Biochemist: The binder covers a largely hydrophobic surface of helices and strands, edged with charged residues, on an HTH luxR-type domain-containing protein from unclassified Bdellovibrionales.

The target sequence is MQEIMGRLFGPDGMGLCVKNSDKKVLFQNEVCKGICGNQNSQTCEIGCMSLYISDKSCPARSEGVQVFTDQLMHDRYMDVVVLNNARELVTILYPVETKHQRELQFLQDKGLSKRETEIAEMVVRGMTNSDIVKKLAISKATLKTHLNNVYKKLPADSRGRFRRRMMMSGT

The starting design, a 73-residue minibinder, is MRKTLAEAAAEYPTSDDPDAVIDYYHALARRLLDLLDDLERRGVARDDPRYRRYVSPLKRGLRKFIEAWRARR

The two are predicted to dock like this:
Amino acid sequence: MQEIMGRLFGPDGMGLCVKNSDKKVLFQNEVCKGICGNQNSQTCEIGCMSLYISDKSCPARSEGVQVFTDQLMHDRYMDVVVLNNARELVTILYPVETKHQRELQFLQDKGLSKRETEIAEMVVRGMTNSDIVKKLAISKATLKTHLNNVYKKLPADSRGRFRRRMMMSGT
Amino acid sequence: MRKTLAEAAAEYPTSDDPDAVIDYYHALARRLLDLLDDLERRGVARDDPRYRRYVSPLKRGLRKFIEAWRARR
């Protein structure tokens, strides 16, 4: 019980923000406050609300779910789920550390080579391709080969970060 | 008429009694699960194919917590 509650609502759990239909913040949990700052009782127009768009001007009757992956919020990558049930706008934030932990566990299960594992960990921790080349004393071409091999082993929904590095030099 | 998610979230106990804190999170979990189930029942969740990837694990966790809470009563 305590472990499940901690994973859902503890400091390593989801960020949770609840707004009324006018985007006034009614509740934030501590994870959300740590990411966005305390916005309670204010109309929120930053972060997840800049991602969420109601272009059609029928917001009181709009219902739906929007998912935004790999969003940069306050120097952290987030996966963001926005729920609109016509009464409340609910945002769920999945911190980058949780996404990185999932990616590492997945990679460990896919049988990467020792070198591929080292490179994947450096990518997850945010090292640039230039830093990786220097640290491992390999060529840029060798690094791209390893990144391509790692990329091929990932499911489509986990590939974006590695694809960008495979396609780009020196970032 | 059921409480909204925001109303349930605002009722954090003034006591530091562990059972009161557990009951608070149980109420919060039930309201969040109700919201997710309502969206799926009305079909609005079909608009984003990635919804299941992020929400199915959340719903499983919420249900596991609620069942564990019931088993202690």

How should I read the trials?

Structural biologist: The structures and binding effects are all computed estimates, which experiments would have to confirm. Each swap changes the binder and is compared with the incumbent, the best design so far.

Biochemist: What does G61E do, in helix 3?

Structural biologist: Predicted binding is stronger. Glycine only grazes the target's I4 and L8, whereas glutamate lies against L8 and forms a salt bridge with R7. Its length and negative charge probably both suit that spot. This design becomes the incumbent.

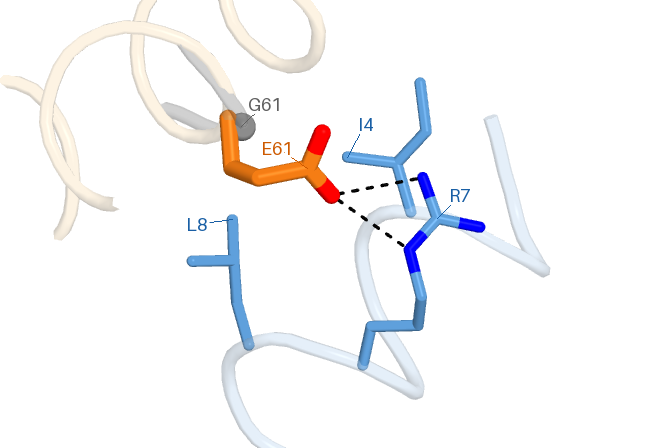
G61E near the target's I4, R7 and L8, with the old residue gray, the new one orange and target residues blue. Only one of the repeated predictions is pictured each time, with dashes for its possible hydrogen bonds; the discussion ignores those that don't recur across predictions.

Biochemist: And L28A, in helix 2?

Structural biologist: That makes predicted binding much weaker. Leucine rests against the target's F9, while alanine makes no lasting contact, presumably leaving the aromatic ring less covered. L28 stays.

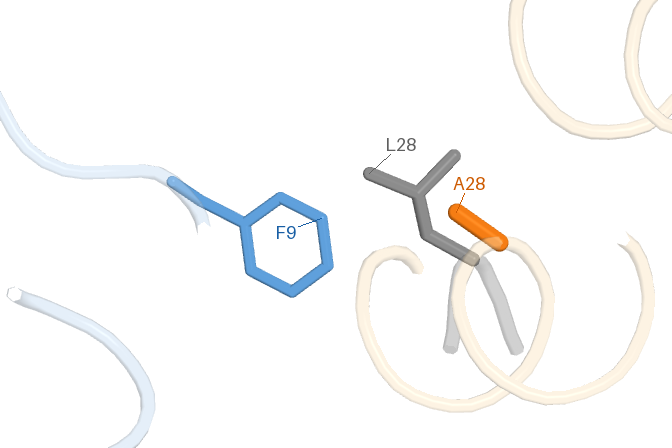
L28A beside the target's F9.

Biochemist: What about Y25V, on the same helix?

Structural biologist: Predicted binding is weaker. Both side chains touch the target's M5 and F9, and contacts near the binder's N-terminus reshuffle, so there is no clear explanation. Valine may cover the patch less fully than the broad ring. We keep tyrosine.

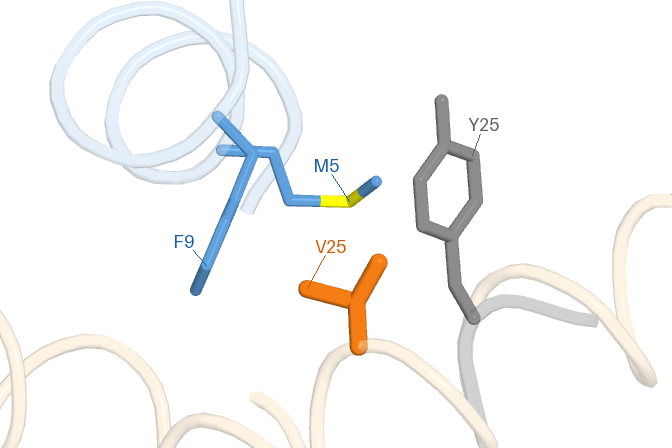
Y25V with the target's M5 and F9.

Biochemist: How does Y54L fare, in helix 3?

Structural biologist: It gives stronger predicted binding. Tyrosine touches the target's V67, T69, D79, V81 and Y94, hydrogen bonding to D79. Leucine keeps only the packing on D79, V81 and Y94, but the binder's L35, Y51 and V55 gain contacts with the target's V90, V67 and V81, respectively. A compact nonpolar group may let its neighbors settle closer. The new incumbent carries G61E+Y54L.

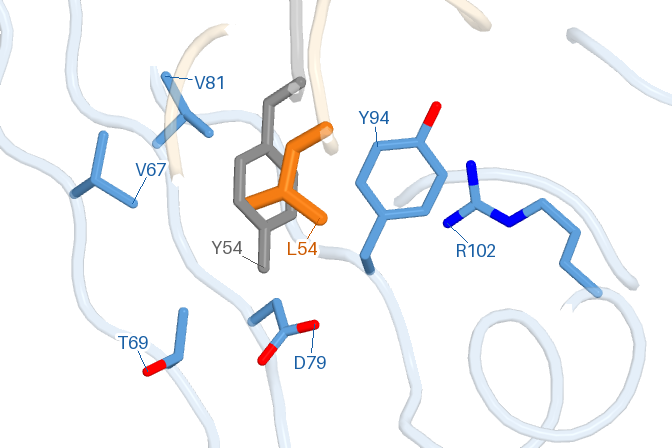
Y54L among the target's V67, T69, D79, V81, Y94 and R102.

Biochemist: And V55I, next door?

Structural biologist: Predicted binding is about the same. Either residue sits against the target's V81, so the extra carbon finds no new partner, and the binder's L35 loses touch with the target's N85 and V90. Valine remains.

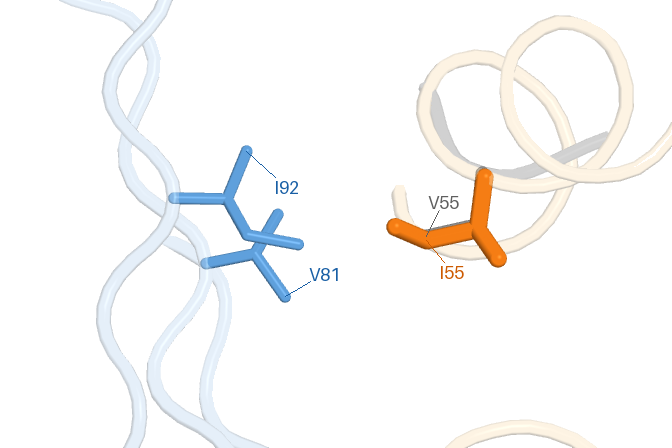
V55I near the target's V81 and I92.

Biochemist: What happens with K64Y, farther along helix 3?

Structural biologist: There is little change in predicted binding. Tyrosine leans on the target's I4, which lysine only brushes, but the binder's R50 loses its hydrogen bond to the backbone of the target's V67. The effects may cancel, and the incumbent stands.

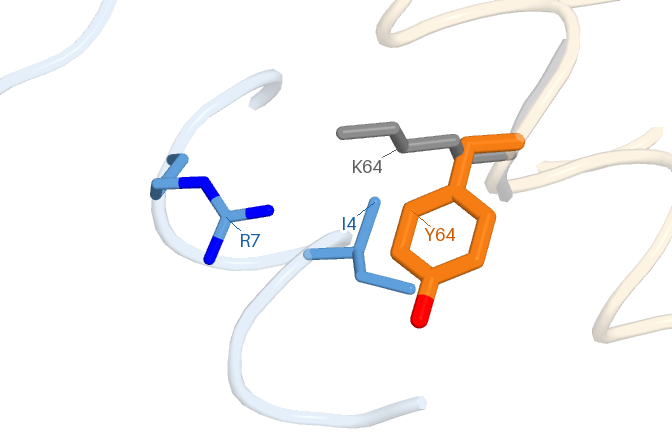
K64Y near the target's I4 and R7.

Biochemist: What does L54K do?

Structural biologist: It leaves predicted binding weaker. Lysine forms a salt bridge with the target's D79 and touches V67, but gives up leucine's packing on V81 and Y94. Together with the tyrosine result, this suggests that nonpolar fit matters more here than bonding to D79. Leucine stays.

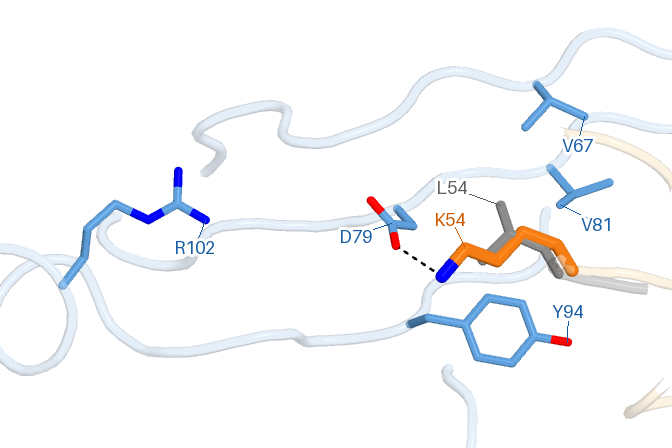
L54K among the target's V67, D79, V81, Y94 and R102.

Biochemist: And P57W, also in helix 3?

Structural biologist: Predicted binding is far weaker. Proline has no persistent contact, while tryptophan reaches the target's Y94 and R102. However, the binder's A45 loses the target's V65, and its R50 loses V67. The bulky ring may push this region out of position, or proline may help shape the helix. We retain P57.

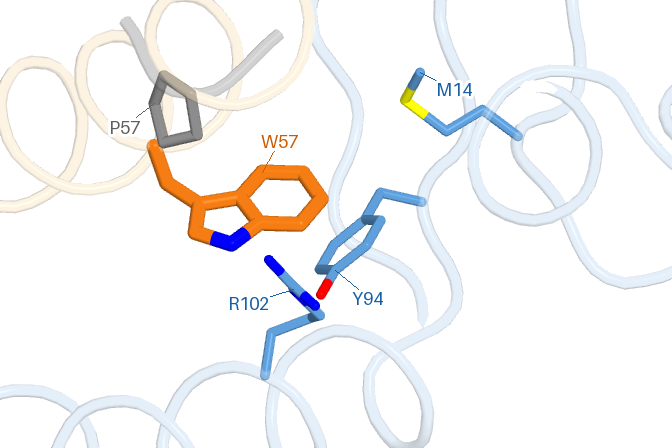
P57W near the target's M14, Y94 and R102.

Biochemist: How about L35G, in helix 2?

Structural biologist: Much weaker binding is predicted. Leucine nestles against the target's L83, N85 and V90. The glycine variant cannot be placed reliably, so its contacts are unknown. Losing a hydrophobic anchor and making the helix more flexible could both contribute. L35 is kept.

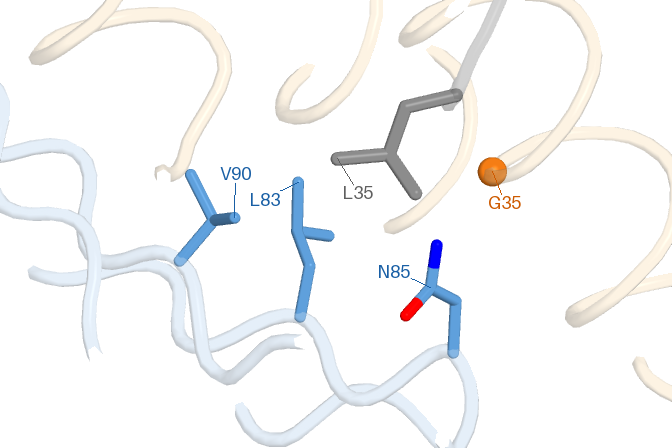
L35G, laid onto the earlier design's pose, with the target's L83, N85 and V90.

Biochemist: What comes of T4D, in the binder's N-terminal loop?

Structural biologist: Predicted binding comes out weaker. Threonine hydrogen bonds to the target's E88. Aspartate gains a salt bridge with R87, but loses that hydrogen bond and puts a negative charge beside E88, which likely outweighs the gain. Threonine remains.

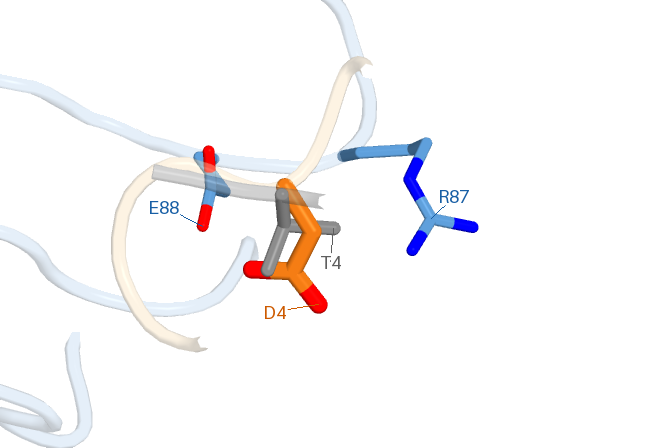
T4D beside the target's R87 and E88.

Biochemist: And L32F, in helix 2?

Structural biologist: Predicted binding is essentially unchanged. Leucine skims the target's M14 and I92, while phenylalanine presses against both, as well as L16. Meanwhile, the binder's L35 loses the target's N85 and V90, so one patch of packing seems to be traded for another. The incumbent holds.

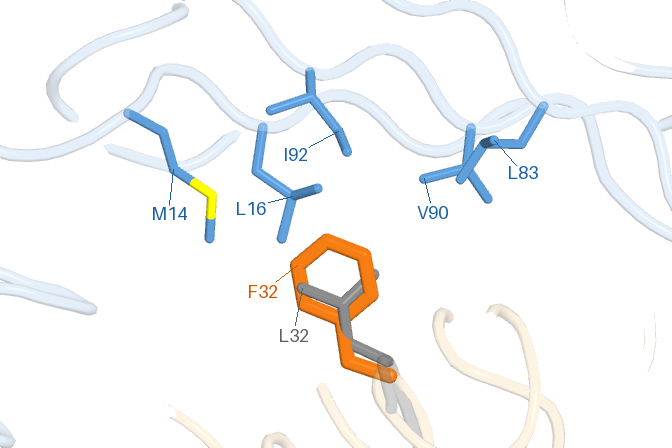
L32F among the target's M14, L16, L83, V90 and I92.

Biochemist: What about R72P, near the binder's C-terminus?

Structural biologist: Here predicted binding is weaker. Arginine lies along the target's M1, and proline doesn't maintain that contact. Lacking a backbone NH, proline may also fray the end of helix 3. R72 stays.

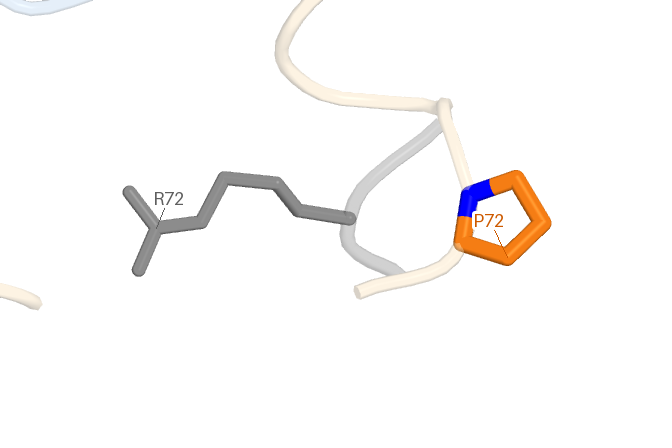
R72P, with the old binder laid onto the new pose and no target residue close enough to draw.

Biochemist: How does R42K do, in helix 2?

Structural biologist: It makes no real difference to predicted binding. Lysine preserves the positive charge and the salt bridge with the target's E63, and also rests against that residue. The swap isn't carried forward.

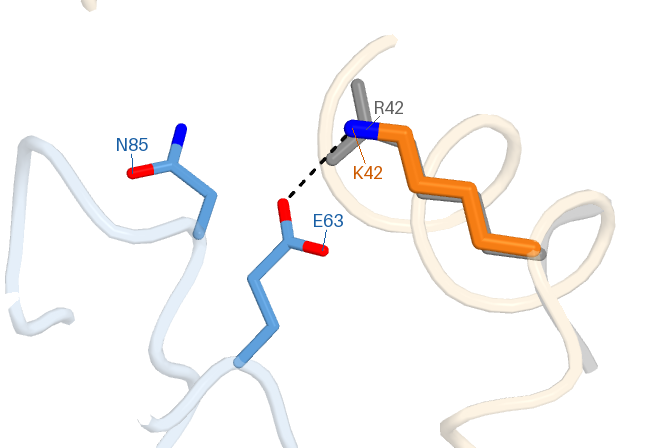
R42K near the target's E63 and N85.

Biochemist: And R42Q?

Structural biologist: Again, predicted binding is about the same. Neutral glutamine loses the bridge to E63 and has no regular partner on the target. That ion pair apparently contributes little, perhaps because water competes for both charges. Arginine remains.

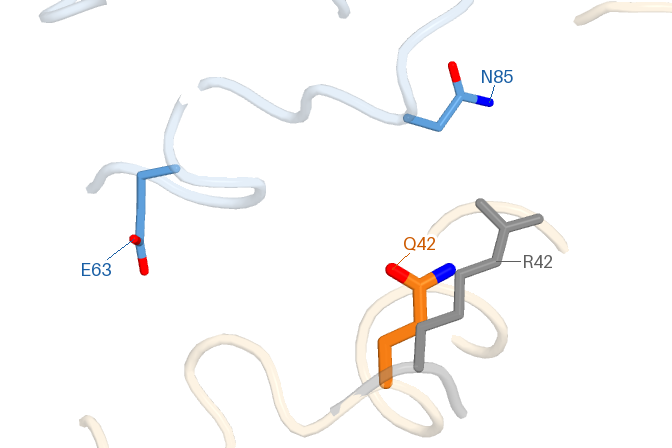
R42Q near the target's E63 and N85.

Biochemist: What does L28T give?

Structural biologist: Weaker predicted binding. Threonine is shorter and more polar than leucine, and only just reaches the target's F9. As with alanine, the likely cost is lost hydrophobic cover for that ring, so leucine stays.

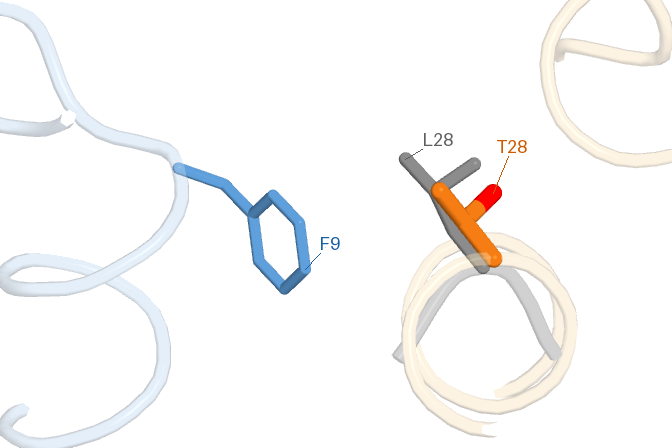
L28T beside the target's F9.

Biochemist: And L58A, in helix 3?

Structural biologist: With that swap, predicted binding is weaker. Leucine packs against the target's M14, whereas alanine loses it and merely brushes L8 and Y94, probably leaving a gap. The incumbent keeps L58.

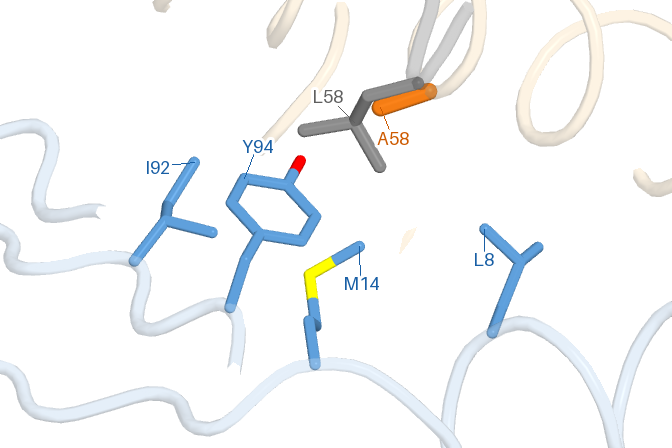
L58A among the target's L8, M14, I92 and Y94.

Biochemist: Which design is best overall?

Structural biologist: The one carrying G61E+Y54L. Its predicted binding is much stronger than the starting design's, and its interface is modelled with confidence.

Its sequence is MRKTLAEAAAEYPTSDDPDAVIDYYHALARRLLDLLDDLERRGVARDDPRYRRLVSPLKRELRKFIEAWRARR

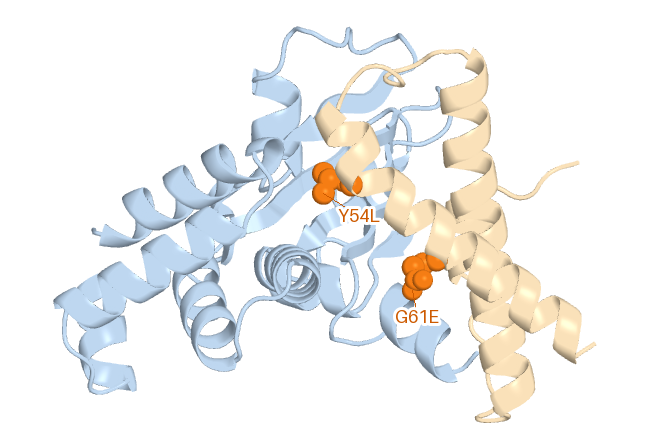
The whole final complex, with the target pale blue, the binder pale orange and the side chains that differ from the start as orange spheres.

Biochemist: So what does this target want from a binder?

Structural biologist: The predictions favor well-fitted hydrophobic side chains across the interface. The binder's Y25 and L28 cover the target's F9, L35 sits on L83 and V90, and L58 meets M14; shrinking any of them weakens predicted binding. The binder's F65 also spans the target's N-terminal helix, though no swap tests it. At position 54, leucine against the target's V81 and Y94 does better than tyrosine or lysine.

Among polar residues, the predictions favor glutamate at 61 facing the target's R7, threonine at 4 bonding to E88, and arginine over proline at 72 beside M1. Position 42 tolerates losing its charge, while larger nonpolar or aromatic groups at 32, 55 and 64 bring no clear gain. Avoid tryptophan at 57, negative charge next to the target's E88, and salt bridges that come at the expense of hydrophobic packing.